This site on a bacterial Nif3-like dinuclear metal center hexameric protein posed a mixed chemical problem. Its helices and loops expose aromatic and aliphatic side chains among acidic and basic ones, so a nanobody had to cover greasy surface without stranding the charges beside it.

Target sequence: MSNVQQLLEQYVKAVRFPDVSGFEILELLDIRSSLALRESELDEAQQAQLEEADSLFLHHIPLLYERISTLGPLSELRRRAAVPCSHWWWYLEKLVLREPIKG

Starting nanobody: QVQLQESGGGVVGPGGSLRLACAFSGRTRDILVMAWFRQTPGEERDFVAAINWSGDSTSYGDFVEGRFTITRDNAKNTVNLQMNFLKPEDTADYYCAALVLPRYSRITTYWGQGTQVTVSS

Co-folded model of the target and the binder:
């Protein structure tokens, strides 16, 4: 089994079972970043799996953000990990929808 | 390379206390998060507690219910888990883990060998 297939399987499992610790969610973000660096290695079926998994990721953003925030401000974690700005999954605080609180 | 070694496990009666220590060494300046997990045979690892790199943010698994406290001791290069009011269901192998930023900006997870905690009824 190829290394990229193992990463994809890890990512798919993680987004299907997202009720985990912030520690594990940080690992998830790194796995997705590793997949992004190797996206050209994915065949058509694997790319479809990645797209489906990304949709599940987006559906779970409020939970993922809540849990990873227990580790500290996500912006500081991004800076320490030196992640590219194109890695949108690291920007959970910007993806979370917020309703204004009426006065 | 980061090396982790747990200690402090043992046998205790219900309601008792234990203090686990995880000594970390090697290229430790890049550690982002330290954590404790536990595992019983045939089960997946359960998250117990985590502490961030600065030591000012902590989190705990739901089952902890305020009974455990994770702390970092910079003088000894240890992460400690104070476990109070222990129950038989806390019986498990306890593992220390570290998320480390590798030289090329890829996070790597390191695990210790485990220390057994047994809470006898």
């Amino acid at each position: 089994m190829s290394n990229v297939q193992q990463l994809l399987e890890q990512y798919v499992k993680a987004v299907r079972f997202p009720d985990v610790s912030g520690f594990e969610i940080l690992e998830l973000l790194d796995i997705r970043s590793s997949l992004a660096l190797r996206e050209s290695e994915l065949d058509e079926a694997q790319q479809a799996q990645l797209e489906e998994a990304d949709s599940l990721f987006l559906h779970h953003i409020p939970l993922l953000y809540e849990r990873i925030s227990t580790l500290g401000p996500l912006s500081e974690l991004r800076r320490r990990a030196a992640v590219p700005c194109s890695h949108w999954w690291w920007y959970l605080e910007k993806l979370v929808l917020r309703e204004p609180i009426k006065g | 390379q980061v090396q982790l070694q747990e200690s402090g496990g043992g046998v205790v009666g219900p309601g008792g206390s234990l203090r686990l220590a995880c000594a970390f060494s090697g290229r430790t300046r890049d550690i982002l998060v330290m954590a404790w997990f536990r595992q019983t045979p045939g089960e997946e690892r359960d998250f117990v507690a985590a502490i961030n790199w600065s030591g000012d943010s902590t989190s705990y698994g739901d089952f902890v219910e305020g009974r455990f406290t994770i702390t970092r001791d910079n003088a000894k290069n240890t992460v400690n888990l104070q476990m109070n009011f222990l129950k038989p269901e806390d019986t498990a192998d306890y593992y220390c883990a570290a998320l480390v930023l590798p030289r090329y900006s890829r996070i790597t997870t390191y695990w210790g060998q485990g220390t057994q905690v047994t809470v006898s009824s």

Residues are numbered sequentially along each chain, with no antibody scheme. All structures and binding outcomes here were computed, with no experiment behind them.

In the starting model, the binder gathered side chains around the target's Phe23, set CDR1 and CDR2 against its Leu71 and Arg80, and reached its Glu27 and Asp30 with CDR3. Each mutant was built on the working design, the best so far, and compared with it.

## Leu32Pro and Leu99Met

With Leu32Pro in CDR1 and Leu99Met in CDR3, predicted affinity matched that of the starting design, which was kept. Proline still lay against the target's Arg80, and methionine, a flexible substitute for leucine, covered the same Phe23, Leu26 and Glu27. The binder lost hydrogen bonds from Ile31 and Asn52, perhaps offset by new packing of its Leu101 on the target's Leu77.

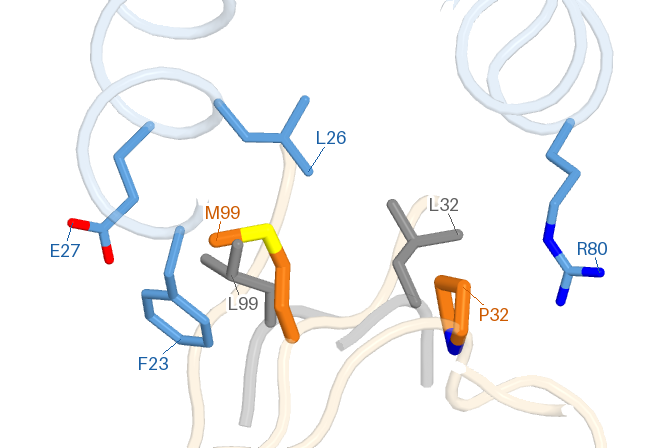
Leu32Pro and Leu99Met beside the target's Phe23, Leu26, Glu27 and Arg80, with old side chains gray, new ones orange and target residues blue. Only one of the repeated predictions is pictured each time, with dashes for its possible hydrogen bonds; only those that persist from model to model count as bonds in the text.

## Trp53Gln and Ser59Asn

The CDR2 swaps Trp53Gln and Ser59Asn appeared severely detrimental to predicted binding. Trp53 had rested on the target's Arg80 and Ser59 on its Thr70, but the mutant could not be placed reliably. Losing a broad aromatic face against arginine was a plausible cause, though neither swap was tested alone.

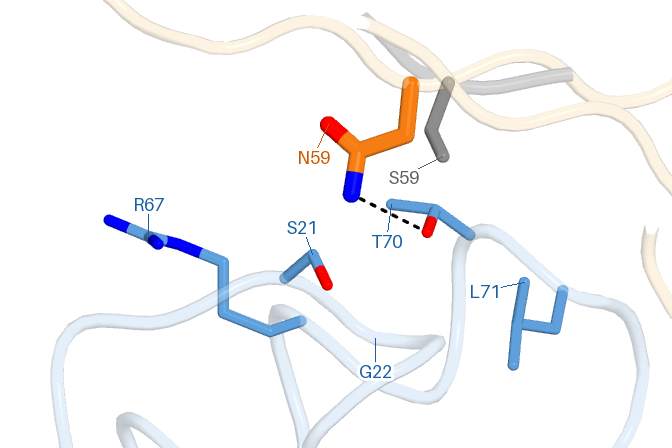
Ser59Asn with the target's Ser21, Gly22, Arg67, Thr70 and Leu71.

## Asn52Ile

The complex bearing Asn52Ile, in CDR2, was predicted to be looser. Asparagine had both touched the target's Leu71 and hydrogen-bonded to its backbone. Isoleucine kept only the packing, and neighboring Trp53 came off the target's Arg80. The amide probably helped position the loop, which a hydrocarbon could not do.

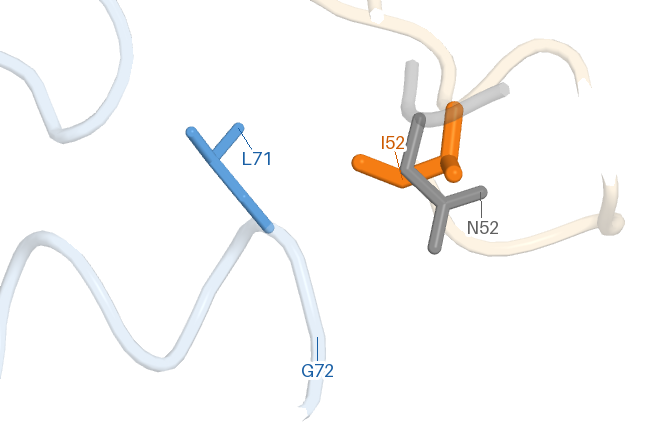
Asn52Ile next to the target's Leu71 and Gly72.

## Ala97Leu

Our calculations indicated that Ala97Leu, at the base of CDR3, strongly disfavored complex formation. The alanine methyl had sat against the target's Phe23, and with leucine no credible binding geometry emerged. The ring apparently left little room for anything larger.

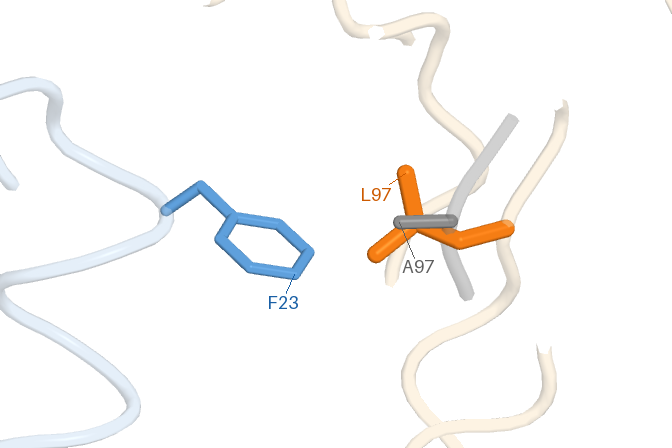
Ala97Leu and the target's Phe23.

## Val33Ile and Ala97Tyr

Val33Ile in CDR1 and Ala97Tyr in CDR3 left the nanobody a much weaker predicted binder. Both original residues had touched the target's Phe23, with Val33 also reaching Leu71, and again no dependable complex formed. This fitted crowding at position 97, leaving the isoleucine's own effect unknown.

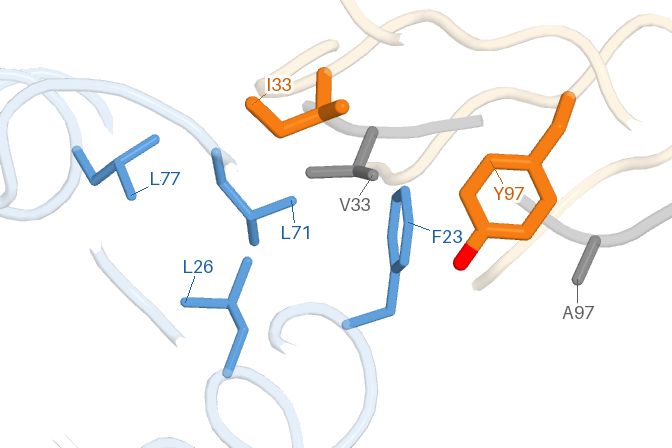
Val33Ile and Ala97Tyr among the target's Phe23, Leu26, Leu71 and Leu77.

## Pro102Arg and Ser105Gly

Introducing Pro102Arg and Ser105Gly into CDR3 greatly increased predicted affinity, and this became the working design. Neither original residue had held a steady contact, nor did the new arginine. Gly105 formed a main-chain hydrogen bond with the backbone of the target's Ala81, and the binder's Ser57 settled against Leu71. Removing a proline and adding a glycine may have let the loop sit better, but neither could be credited alone.

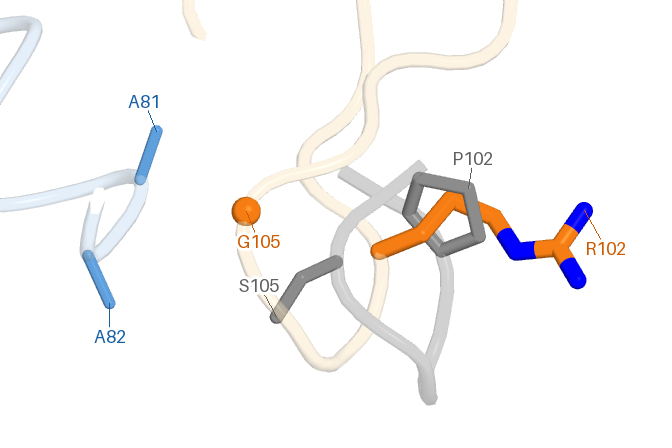
Pro102Arg and Ser105Gly, shown with the target's Ala81 and Ala82.

## Gly105Ser and Ile107Leu

With Gly105Ser and Ile107Leu in CDR3, computed affinity was about level, so the working design stood. Serine traded the bond to the target's Ala81 for one to the Ala82 backbone. Leucine, like isoleucine, lay against the target's Asp30 and Trp90 and bonded to Asp30 through its main chain. Glycine therefore seemed dispensable for the earlier gain, at least alongside Leu107.

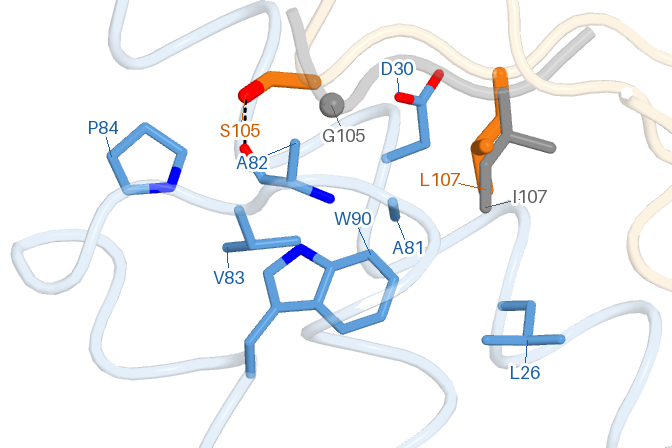
Gly105Ser and Ile107Leu near the target's Leu26, Asp30, Ala81, Ala82 and Trp90.

## Asp30His and Ile31Pro

The binder's CDR1 swaps Asp30His and Ile31Pro appeared inconsequential for predicted binding and were not kept. Position 30 had no stable partner before or after, and proline gave up only a glancing touch on the target's Arg80. Contacts elsewhere shifted both ways, suggesting that these side chains were peripheral.

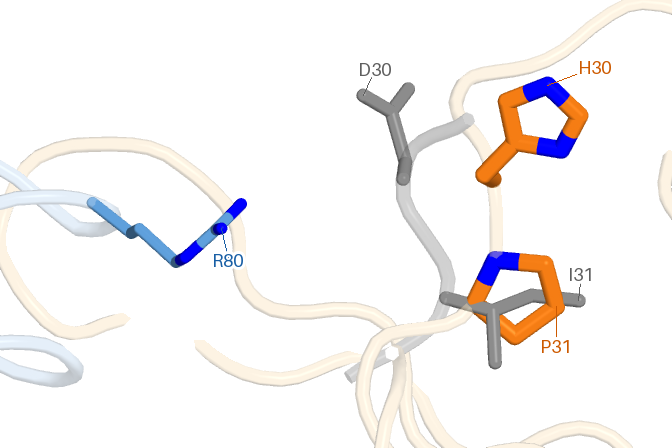
The binder's Asp30His and Ile31Pro beside the target's Arg80.

## Leu101Pro

The complex bearing Leu101Pro, in CDR3, was predicted to be tighter, and the swap was carried forward. Proline kept leucine's contacts with the target's Arg80 and Ala81. The binder's Tyr104 gained a backbone-to-backbone hydrogen bond with Ala82 and packing on Pro84, while the main chain of its Asp30 bonded to Arg80. Some packing by Ser57 and Leu99 was lost. The ring probably restrained CDR3 in a shape suited to the target's loop.

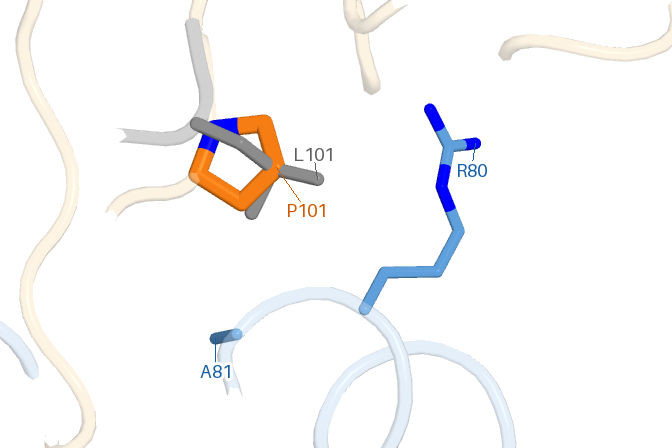
Leu101Pro against the target's Arg80 and Ala81.

## Thr58Ser

Our calculations indicated that Thr58Ser in CDR2 was neutral toward complex formation. Threonine had made no lasting contact, and serine only grazed the target's Thr70. The binder's Ser57 gained a hydrogen bond to the Thr70 backbone without evident benefit, and threonine stayed.

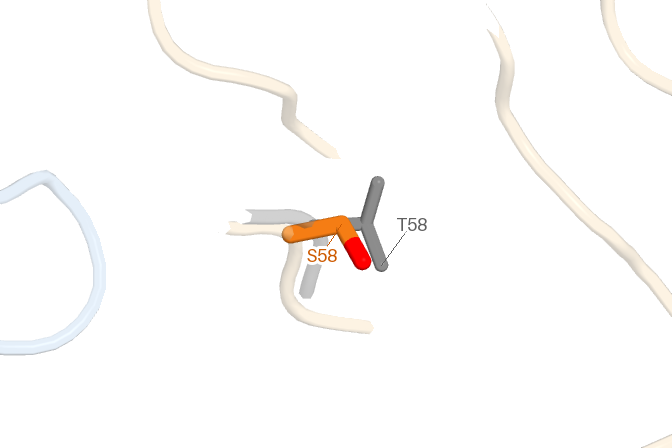
Thr58Ser, with no target residue close enough to draw.

## Thr58Ser and Ile107Leu

Thr58Ser in CDR2 together with Ile107Leu in CDR3 left an equally good predicted binder, and neither was adopted here. Serine again skimmed the target's Thr70. Leucine reproduced isoleucine's packing on the target's Leu26, Asp30 and Trp90 and its main-chain bond to Asp30, so this patch seemed to accept either isomer.

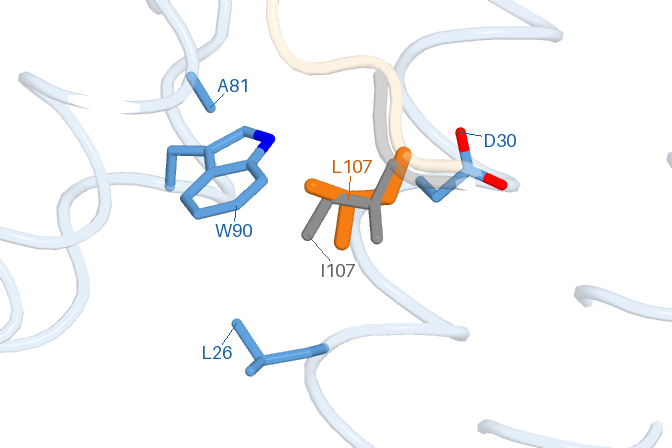
Ile107Leu among the target's Leu26, Asp30, Ala81 and Trp90.

## Arg103Gly and Ile107Leu

Introducing Arg103Gly and Ile107Leu into CDR3 increased predicted affinity, and both entered the working design. Arg103 had leaned on the target's Ala82, whereas glycine merely brushed Ala81 and Ala82. Leucine preserved the contacts at 107. The binder's Arg102 took over the salt bridge to the target's Asp30 from Arg106, which also lost its hydrogen bond to Ser34. Since Ile107Leu had appeared in neutral mutants, a loop rearrangement allowed by glycine was the likelier cause, though it was not tested alone.

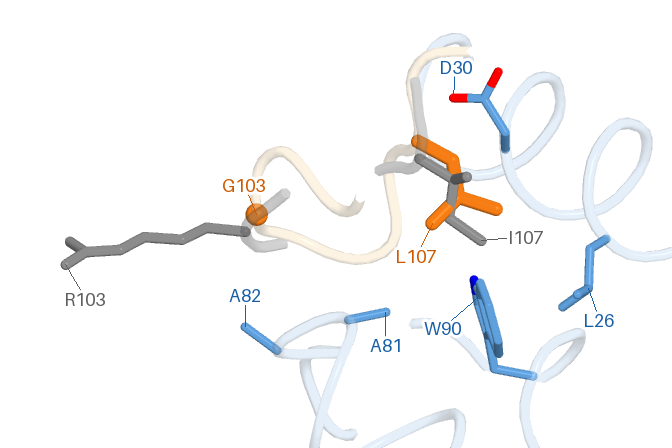
Arg103Gly and Ile107Leu with the target's Leu26, Asp30, Ala81, Ala82 and Trp90.

## Leu32Val and Leu107Arg

With Leu32Val in CDR1 and Leu107Arg in CDR3, predicted affinity fell steeply. The shorter valine kept the target's Arg80 but exchanged Leu77 for Ala81. Arginine held none of leucine's contacts, despite the target's acidic Asp30 there, and the binder lost both the Arg102 salt bridge and a Gly105 bond to Trp90. A charge probably suited the Leu26 and Trp90 patch poorly, although valine may have contributed.

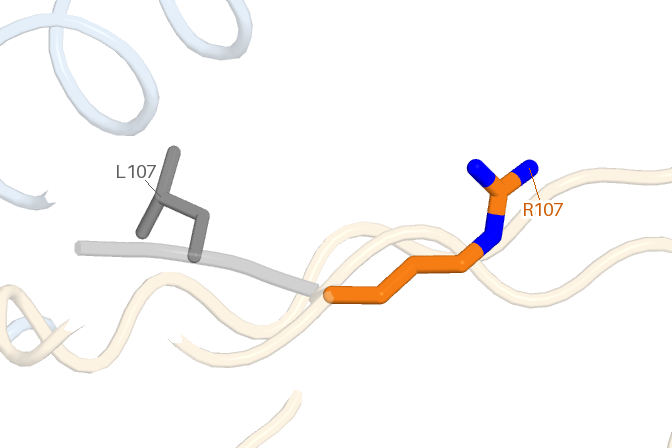
Leu107Arg, with the old binder laid onto the new pose and no target residue near enough to draw.

## Thr58Tyr

Thr58Tyr in CDR2 appeared to make no difference to predicted binding and was set aside. Tyrosine, like threonine in this design, only just reached the target's Thr70. Tolerance of both serine and tyrosine suggested a position at the interface's edge.

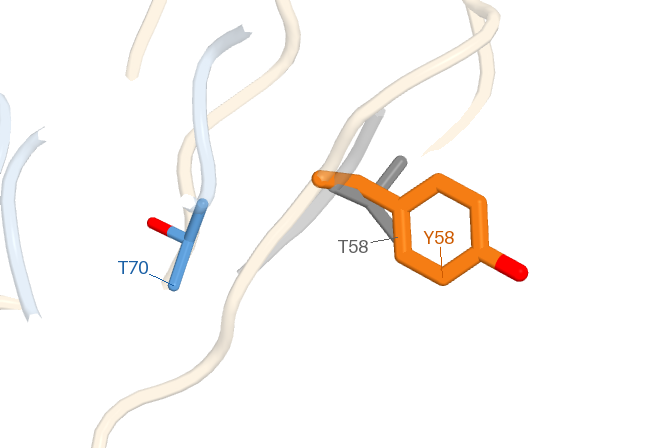
Thr58Tyr beside the target's Thr70.

## Leu99Pro and Leu107Pro

The complex bearing Leu99Pro and Leu107Pro, both in CDR3, was predicted to be far looser. Pro99 still met the target's Phe23 and Leu26, but Pro107 left Leu26 and Trp90 for Leu7 and Ser34. It still touched the target's Asp30 but, lacking an amide hydrogen, could not donate a main-chain bond to it. The Arg102 salt bridge also vanished. Either proline may have distorted the loop.

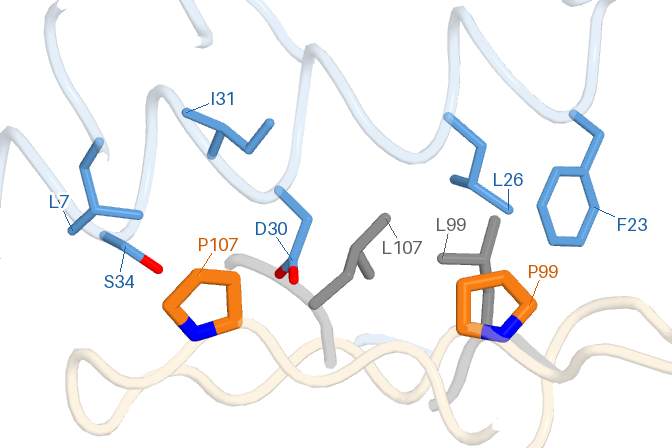
Leu99Pro and Leu107Pro, with the old binder laid onto the new pose, near the target's Leu7, Phe23, Leu26, Asp30 and Ser34.

## Leu32Ile and Thr109Gly

Our calculations indicated that Leu32Ile in CDR1 and Thr109Gly in CDR3 were together neutral, so the working design remained. Isoleucine kept leucine's hold on the target's Leu77 and Arg80. Glycine surrendered threonine's packing on Phe23 and hydrogen bond to Glu27, perhaps compensated by new contacts from the binder's Leu99 to Glu27 and Tyr104 to His87.

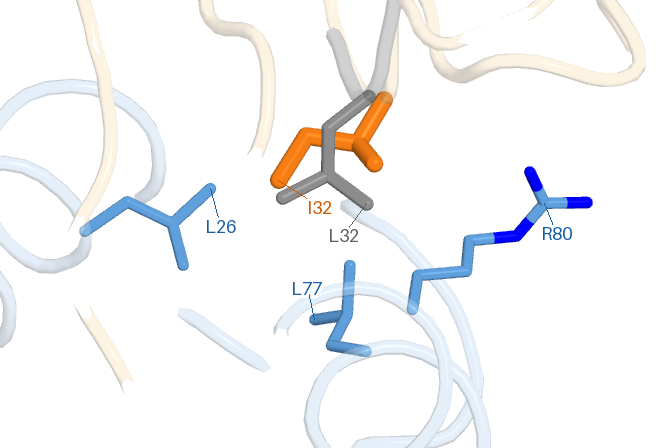
Leu32Ile near the target's Leu26, Leu77 and Arg80.

## What the target asks of a binder

The best design carried Leu101Pro, Pro102Arg, Arg103Gly, Ser105Gly and Ile107Leu, all in CDR3. It was predicted to bind far better than the start, with a confidently modelled interface.

Its sequence: QVQLQESGGGVVGPGGSLRLACAFSGRTRDILVMAWFRQTPGEERDFVAAINWSGDSTSYGDFVEGRFTITRDNAKNTVNLQMNFLKPEDTADYYCAALVPRGYGRLTTYWGQGTQVTVSS

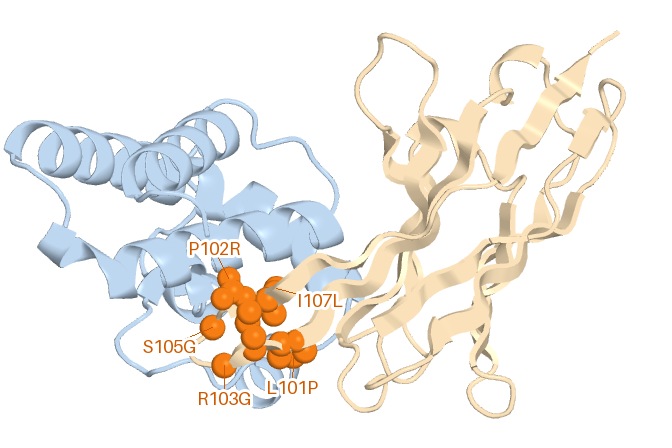
The whole final complex, with the target pale blue, the binder pale orange and side chains that differ from the start as orange spheres.

The predictions favored a close hydrophobic cradle for the target's Phe23, built from the binder's Val33, Ala35, Phe37, Ala97 and Leu99, with position 97 kept small. They favored Asn52's hydrogen bond to the target's Leu71 backbone, and supported retaining aromatic Trp53 and an aliphatic residue at 32 against its Leu77 and Arg80.

In CDR3, they favored proline at 101 and a loop whose main chain could bond to the target's Ala81 and Ala82, with Arg102 pairing with its Asp30. Position 107 did best with leucine or isoleucine, covering the target's Leu26 and Trp90 while offering a backbone amide to Asp30. Binder positions 30, 31 and 58 seemed permissive.

The predictions argued against bulk at 97 and isoleucine at 52. Less certainly, because these came as paired swaps, they argued against glutamine at 53, arginine or proline at 107, and proline at 99.